# A helical minibinder against an AraC family regulator

The target was an AraC family transcriptional regulator from Bacillota, or possibly one domain of it: MSVFMFLASDKPLKEVKSSYEGDLNKIEISNNMYYSTSYAKDYSDKKYFSGLHWISAKLSAGQFINYLKEQLEVLNEIEIWNMWLESYGLASIKSVHISEVNINDFEFLDGSADTPICLIVKK

The starting design was a minibinder of 66 residues: QWSPDNLTLSEARELMDLIEEAGEQAEREDRREAARETARRFLRERGGPPSNARELLRTARRMMSQ

Structure prediction before any mutation:
């Protein structure tokens, strides 16, 4: 059973690369999801998908919120998913405005789930 | 022609119940396709094109989360 996190959007997202000399970045965002894209398309109708890795909701929230604010200058919303690859049923989906997003919203997303979890962050 | 835009909350519940039943009876590696086939059958019964199956599933899931 493979679990992955990804972002879904109507326009391509800016990538965030890991540092090789330490944890300078607390998130990693990559636009290459290879075979995982087909699994994401079962749940999201967005055109673009990016893999997301982070240290933890607590340690990564500040950088991630700033990242989301920047992307939402040109997007109306961004979907953030945590799911296992073979999911087939219901999903737990919540919305929050970027001005109100907080660590509890990311802890919702970071939960151990038998079903897909999605946080929609709106401008 | 019937489309996912016509889906009611009661129909979304019925569809998701059918999908769970289909997934329980299928082999693990077949459960995603069983969900899609259930959605295709649901569309055919209502006069919608089976090609809308993924859209129907996405619509139902979002309705059930509200």
């Amino acid at each position: 059973m493979s679990v992955f996190m990804f972002l879904a959007s109507d326009k391509p997202l800016k990538e965030v690369k890991s540092s090789y000399e330490g944890d300078l970045n607390k998130i990693e965002i990559s636009n290459n999801m290879y075979y995982s894209t087909s699994y994401a398309k079962d749940y999201s109708d967005k055109k673009y998908f990016s893999g997301l890795h982070w240290i933890s909701a607590k340690l990564s929230a500040g950088q991630f919120i700033n990242y989301l604010k920047e992307q939402l200058e040109v997007l109306n919303e961004i979907e953030i998913w945590n799911m296992w690859l073979e999911s087939y049923g219901l999903a737990s989906i919540k919305s929050v405005h970027i001005s109100e997003v907080n660590i509890n919203d990311f802890e919702f997303l970071d939960g151990s789930a038998d079903t897909p979890i999605c946080l929609i962050v709106k401008k | 022609q019937w489309s996912p835009d016509n889906l009611t909350l009661s129909e979304a519940r019925e569809l998701m119940d059918l999908i769970e039943e289909a997934g329980e009876q299928a082999e693990r590696e077949d459960r995603r396709e069983a969900a899609r086939e259930t959605a295709r059958r649901f569309l055919r019964e209502r006069g919608g094109p089976p090609s809308n199956a993924r859209e129907l599933l996405r619509t139902a899931r979002r309705m059930m989360s509200q």

The site on the target comprised a helical stretch bearing Tyr39, Lys41, Asp42 and Tyr43, a loop from Leu85 to Ala91, and the strand residues Glu79 and Ile93. The binder's first helix lay against the loop, and its other two helices presented a series of arginines. Below, residues belong to the binder unless assigned to the target.

All structures and changes in binding came from computation, not experiment. Each design was built on and compared with the reference, the best design up to that point.

## Contacts along the three helices

Arg61→Leu + Ser65→Leu was predicted to destabilize the complex greatly, and no reliable pose emerged. In the third helix, Arg61 had hydrogen-bonded to the backbone of target Asp42, Tyr88 and Gly89, and Ser65 to that of target Ala91 and Ile93. Leucine side chains cannot form such bonds.

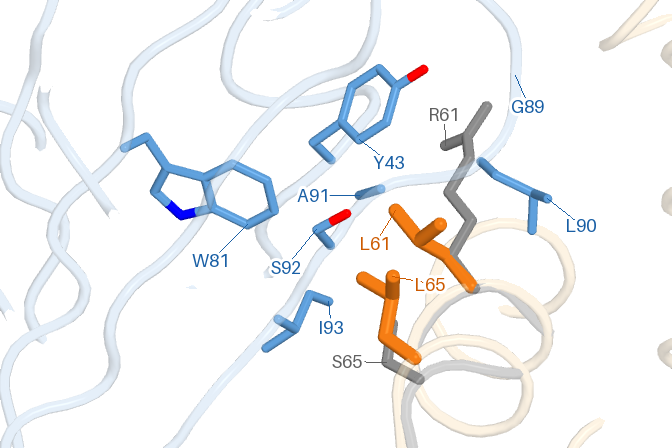
Arg61→Leu + Ser65→Leu, overlaid on the reference pose near target Tyr43, Gly89 and Ile93, with old side chains gray, new ones orange and target residues blue. Throughout, dashed lines are the polar contacts of just the one model drawn; a bond that most other predictions lack is treated as absent in the text.

With Met16→Glu + Arg62→Asp, the modelled interface deteriorated severely and the binder's placement became uncertain. Met16, in the first helix, had rested on target Gly89 and Leu90, while Arg62 formed a salt bridge with target Glu79. One new carboxylate would probably face a nonpolar surface and the other a like charge.

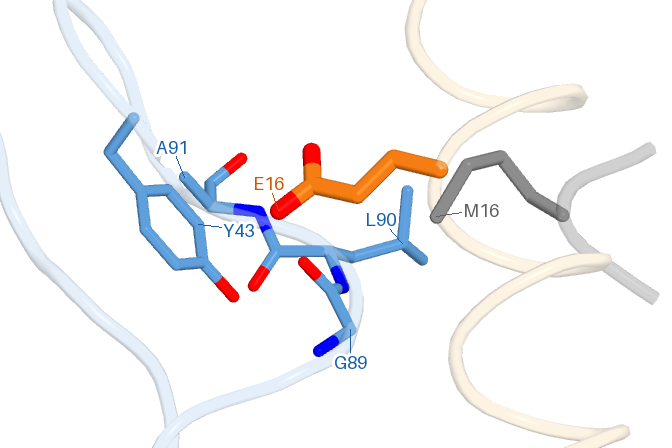
Met16→Glu, overlaid on the reference pose beside target Gly89 and Leu90.

Arg36→His + Arg58→Val was expected to reduce affinity sharply, again without a dependable pose. Arg36, in the second helix, had paired with target Asp42. Arg58, in the third, had bonded to the backbone of target Lys41 and lain along target Tyr43, Ser44 and Asp45. Both replacements were shorter and largely uncharged.

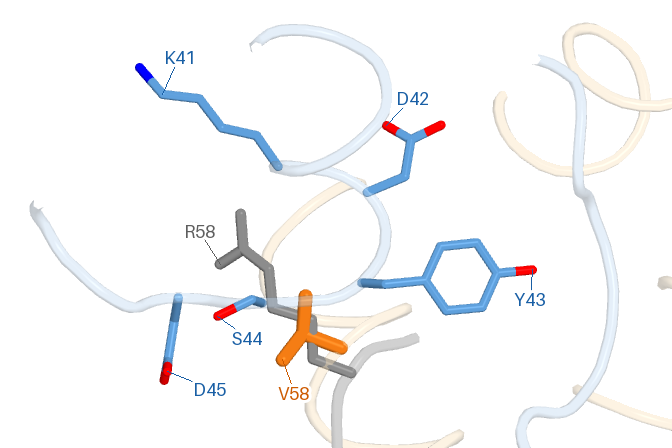
Arg58→Val beside target residues Lys41 to Asp45.

Ile19→Phe + Arg54→Leu also brought a large predicted destabilization and no settled placement. Ile19 had touched target Tyr88, where a ring may have been too bulky. Leucine could not reproduce the salt bridge from Arg54, in the third helix, to target Asp42.

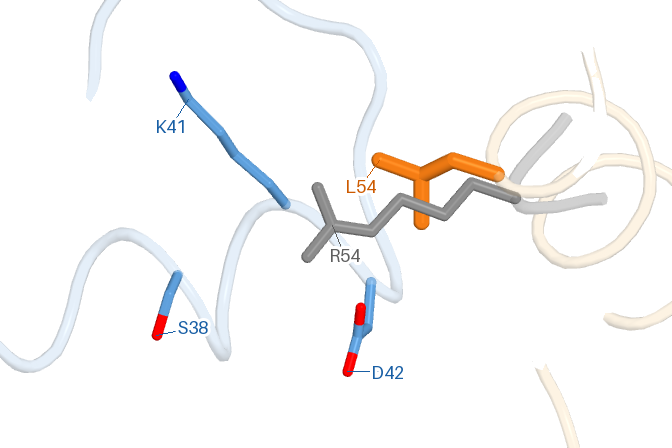
Arg54→Leu near target Ser38, Lys41 and Asp42.

## The target's Tyr88 loop and Asp42 helix

Ile19→Val + Glu20→Tyr improved the modelled interface. Valine retained the contact with target Tyr88. Whereas Glu20 had only grazed that residue, tyrosine covered target Tyr88, Gly89 and Leu90 and hydrogen-bonded to the Leu90 backbone. This broader coverage may have outweighed the loss of Ser65's backbone bonds, although neither mutation was tested alone. Both entered the reference.

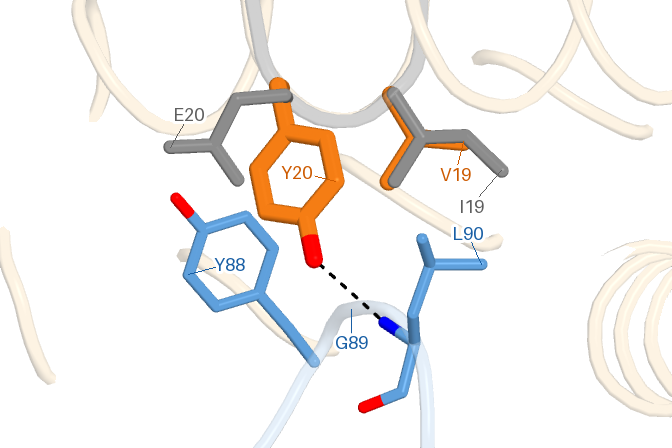
Ile19→Val + Glu20→Tyr against target Tyr88, Gly89 and Leu90.

Arg31→His + Arg62→Glu was predicted to weaken binding drastically, leaving the pose unresolved. Arg31, in the second helix, had leaned on target Tyr88. Glutamate at position 62 would turn the attraction to target Glu79 into a likely repulsion.

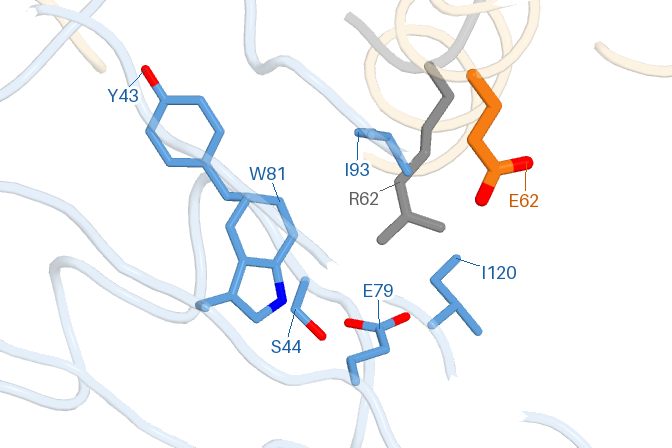
Arg62→Glu near target Tyr43, Glu79 and Ile93.

For Gly23→Asn + Arg61→Leu, expected affinity fell steeply and no trustworthy pose remained. Gly23 had only brushed target Tyr88, and asparagine might have crowded it. Both designs containing Leu61 fared badly, suggesting that arginine's bonds to the target's helix and loop mattered.

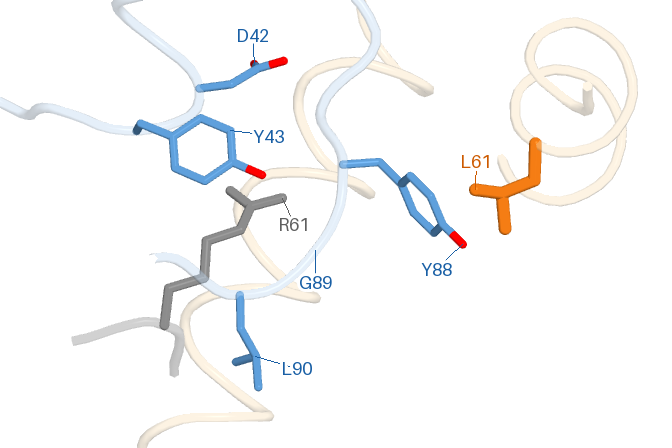
Arg61→Leu, overlaid on the reference pose among target Asp42, Tyr43, Tyr88 and Gly89.

Arg36→Glu + Arg54→His strongly destabilized the predicted complex, whose geometry became uncertain. Both arginines had formed salt bridges with target Asp42, and Arg54 had also bonded to the backbone of target Ser38. Removing two positive charges and adding a negative one probably suited this acidic spot poorly.

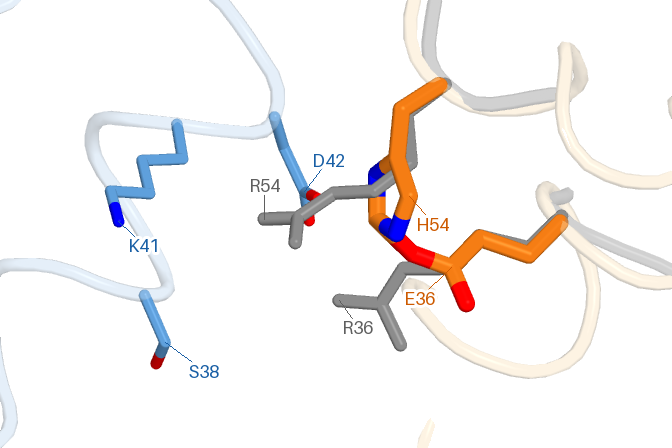
Arg36→Glu + Arg54→His, overlaid on the reference pose near target Ser38, Lys41 and Asp42.

The modelled interface deteriorated with Tyr20→Lys + Ser65→Tyr, though a pose survived. Lys20 scarcely reached target Tyr88 and lost tyrosine's packing and backbone bond. Tyr65 spread over target Leu90 to Ile93, where serine had packed only against Ile93, so wider contact at one position did not ensure a better design.

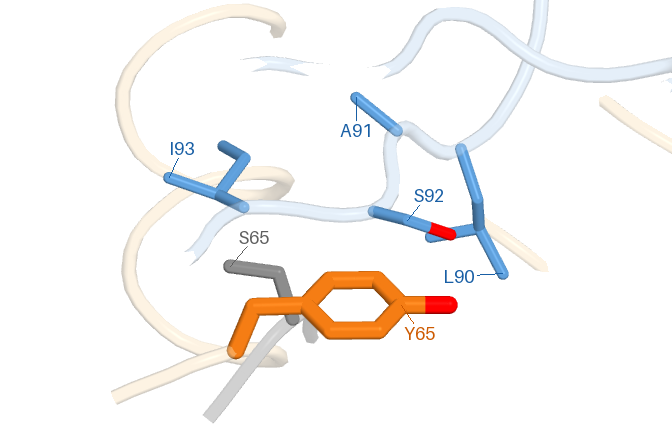
Ser65→Tyr beside target Leu90, Ala91, Ser92 and Ile93.

## The basic faces of the second and third helices

Arg54→Leu + Arg62→His was expected to reduce affinity greatly and gave no credible pose. It removed the arginines paired with target Asp42 and Glu79. Leucine offered no polar substitute, and histidine may have been too short to compensate.

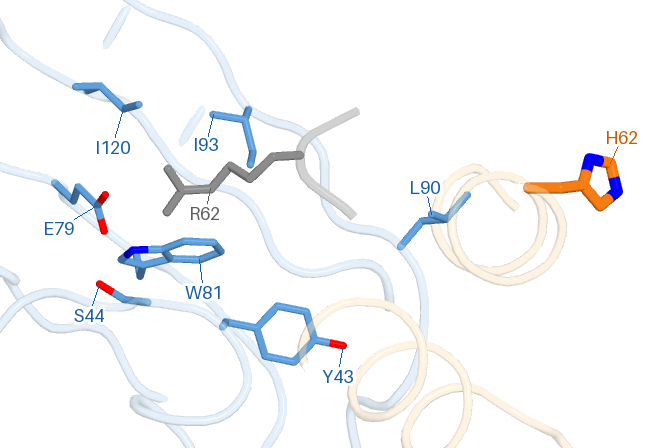
Arg62→His, overlaid on the reference pose near target Glu79, Trp81 and Ile93.

After Arg36→Met + Arg58→Gln, the modelled interface deteriorated badly and could not be located reliably. Methionine kept much of arginine's length but lacked the charge to pair with target Asp42. Glutamine could donate hydrogen bonds but perhaps could not span target Lys41 to Asp45 as Arg58 had.

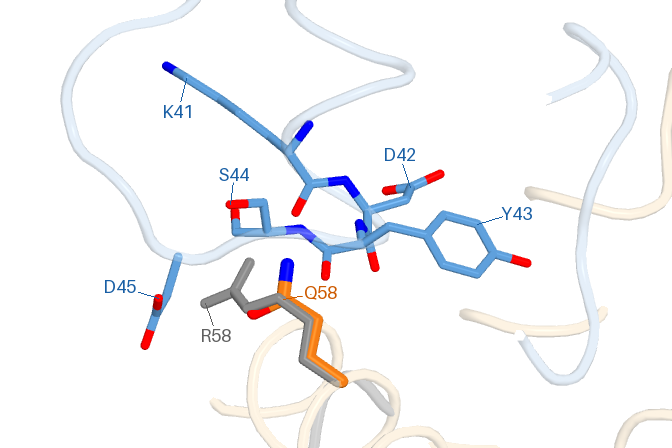
Arg58→Gln, overlaid on the reference pose along target Lys41 to Asp45.

Arg31→Leu + Arg58→Gln likewise produced a major predicted destabilization and an undetermined pose. Arg36 was intact this time, which cast suspicion on the shared Gln58. However, leucine may also have fitted target Tyr88 less well than arginine, whose flat, charged tip suits aromatic rings.

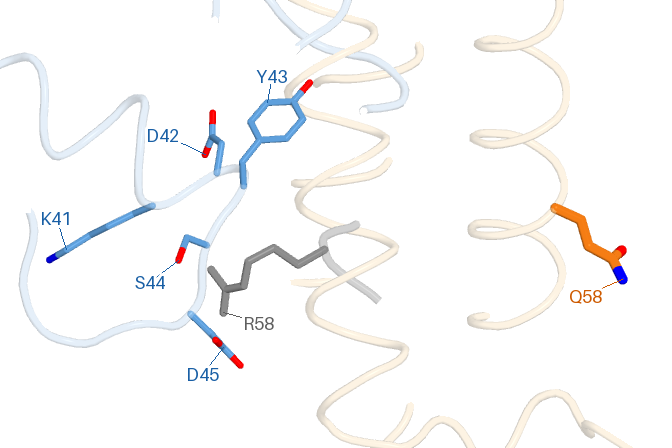
Arg58→Gln, overlaid on the reference pose near target Lys41, Asp42 and Tyr43.

## Around target Glu86, Glu79 and Tyr88

Tyr20→Glu + Arg28→Pro left expected affinity about the same. Glu20 gave up tyrosine's contacts with the target loop, and Pro28, in the second helix, lost the salt bridge to target Glu86. Ser65 regained a bond to the backbone of target Ala91. The contacts did not readily explain this tolerance, but neither Tyr20 nor Arg28 appeared indispensable.

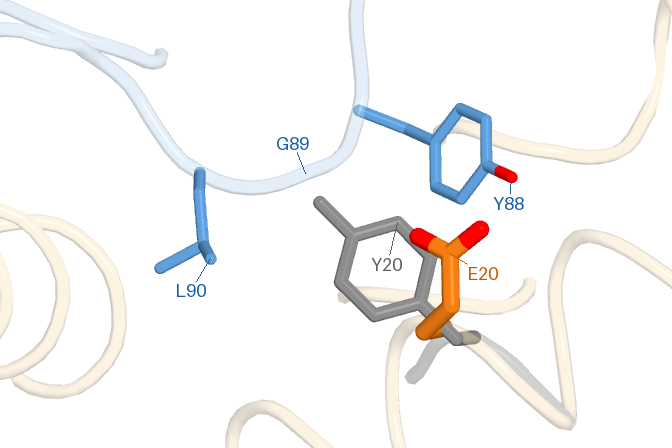
Tyr20→Glu beside target Tyr88, Gly89 and Leu90.

Arg28→Glu + Thr59→Arg was predicted to stabilize the complex, and both mutations were carried forward. Glu28 barely approached target Glu86, ending that salt bridge, and position 59 made no persistent target contact before or after. Ala35 newly packed against target Tyr88, but the contacts gave no clear reason for the gain.

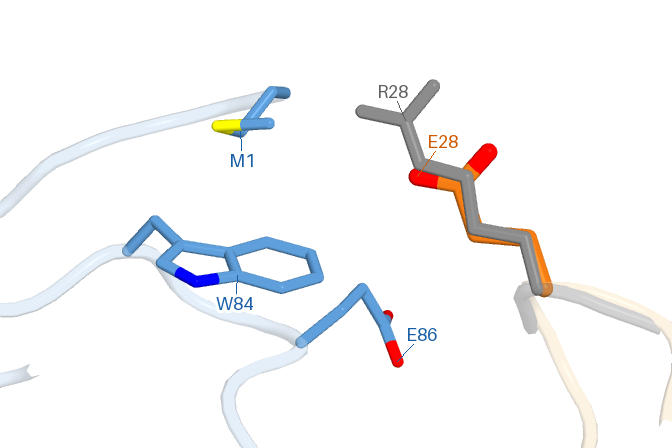
Arg28→Glu near target Met1, Trp84 and Glu86.

With Arg54→Gln + Arg62→Tyr, the modelled interface was essentially as good as before, and the reference stood. Gln54 replaced the salt bridge to target Asp42 with a hydrogen bond. Tyr62 lost the pairing with target Glu79 but lay against target Ile93. Neither position therefore strictly required a positive charge, perhaps because these substitutes made useful contacts of their own.

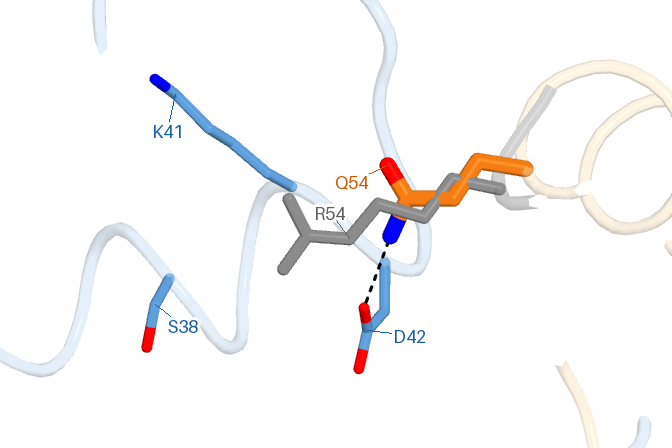
Arg54→Gln near target Ser38, Lys41 and Asp42.

Arg31→Tyr + Ala35→Gln was expected to cut affinity severely and yielded no firm placement. Both original residues had packed against target Tyr88, so a rigid ring and a side chain longer than alanine may have obstructed its fit.

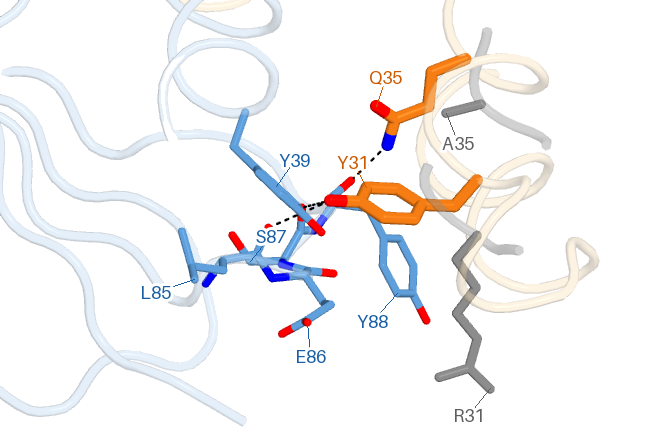
Arg31→Tyr + Ala35→Gln near target Tyr39 and the loop from Leu85 to Tyr88.

## Target Asp42, Ile93 and the intervening loop

Arg36→Lys + Ser65→Ala was expected to enhance affinity, and this design became the reference. Lysine preserved the salt bridge to target Asp42, unlike what histidine, glutamate or methionine could offer. Alanine lost serine's bond to target Ala91 but still touched target Ile93, and it generally favors helices. Their separate contributions remained unknown.

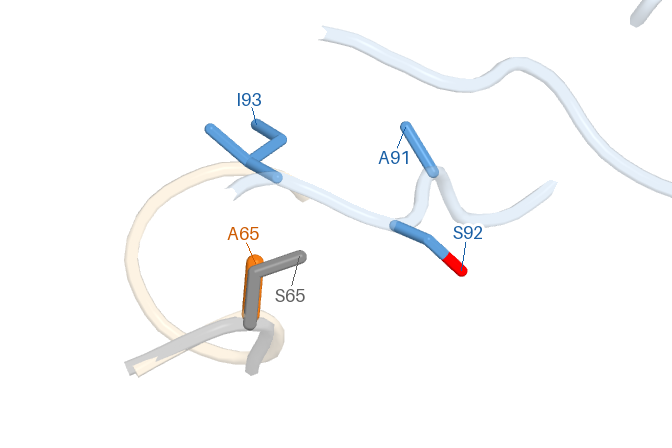
Ser65→Ala beside target Ala91, Ser92 and Ile93.

Val19→Lys + Tyr20→Phe greatly destabilized the modelled complex, leaving no reliable pose. Lysine put a charge where valine had met target Tyr88, and phenylalanine lacked tyrosine's hydrogen-bonding hydroxyl. Since Tyr20 had been replaced earlier with milder consequences, Lys19 was a plausible but unproven cause.

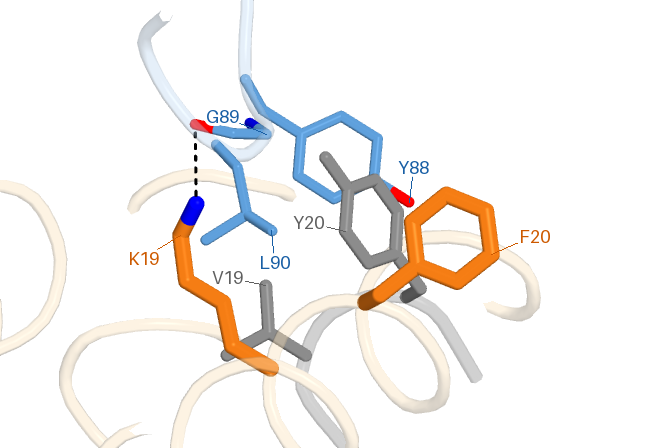
Val19→Lys + Tyr20→Phe beside target Tyr88, Gly89 and Leu90.

## What the site favored

The best design combined Ile19→Val + Glu20→Tyr + Arg28→Glu + Arg36→Lys + Thr59→Arg + Ser65→Ala. Its interface was confidently modelled, and its predicted binding was far better than at the start: QWSPDNLTLSEARELMDLVYEAGEQAEEEDRREAAKETARRFLRERGGPPSNARELLRRARRMMAQ

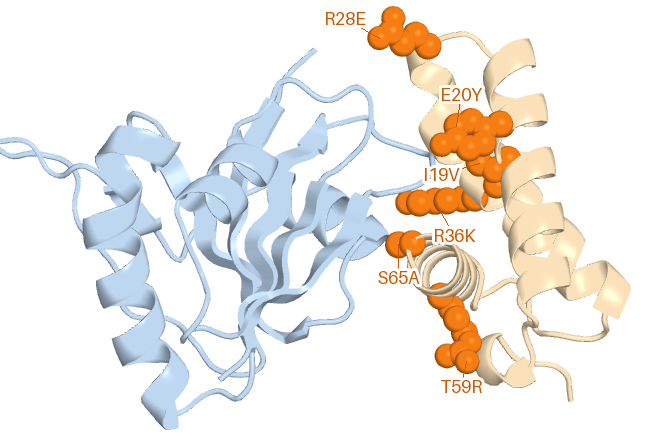
The final complex, with the target pale blue, the binder pale orange and the mutated side chains as orange spheres.

The predictions favored positive and hydrogen-bonding side chains around target Asp42: Arg32, which was never varied, lysine or arginine at 36, and arginine at 58 and 61 to reach the target backbone. Position 54 accepted arginine or glutamine, and position 62 arginine or tyrosine.

Against the target's Tyr88 loop, they favored Met16, a modest aliphatic residue at 19, tyrosine at 20, Arg31 and a small Ala35. A small residue at 65 suited target Ile93, while the salt bridge to target Glu86 was dispensable.

Although mutations were always assessed in pairs, the predictions argued against acidic residues facing target Asp42 or Glu79, against replacing Arg31, Arg58 or Arg61, and against added bulk or charge at positions 19 and 35 beside target Tyr88.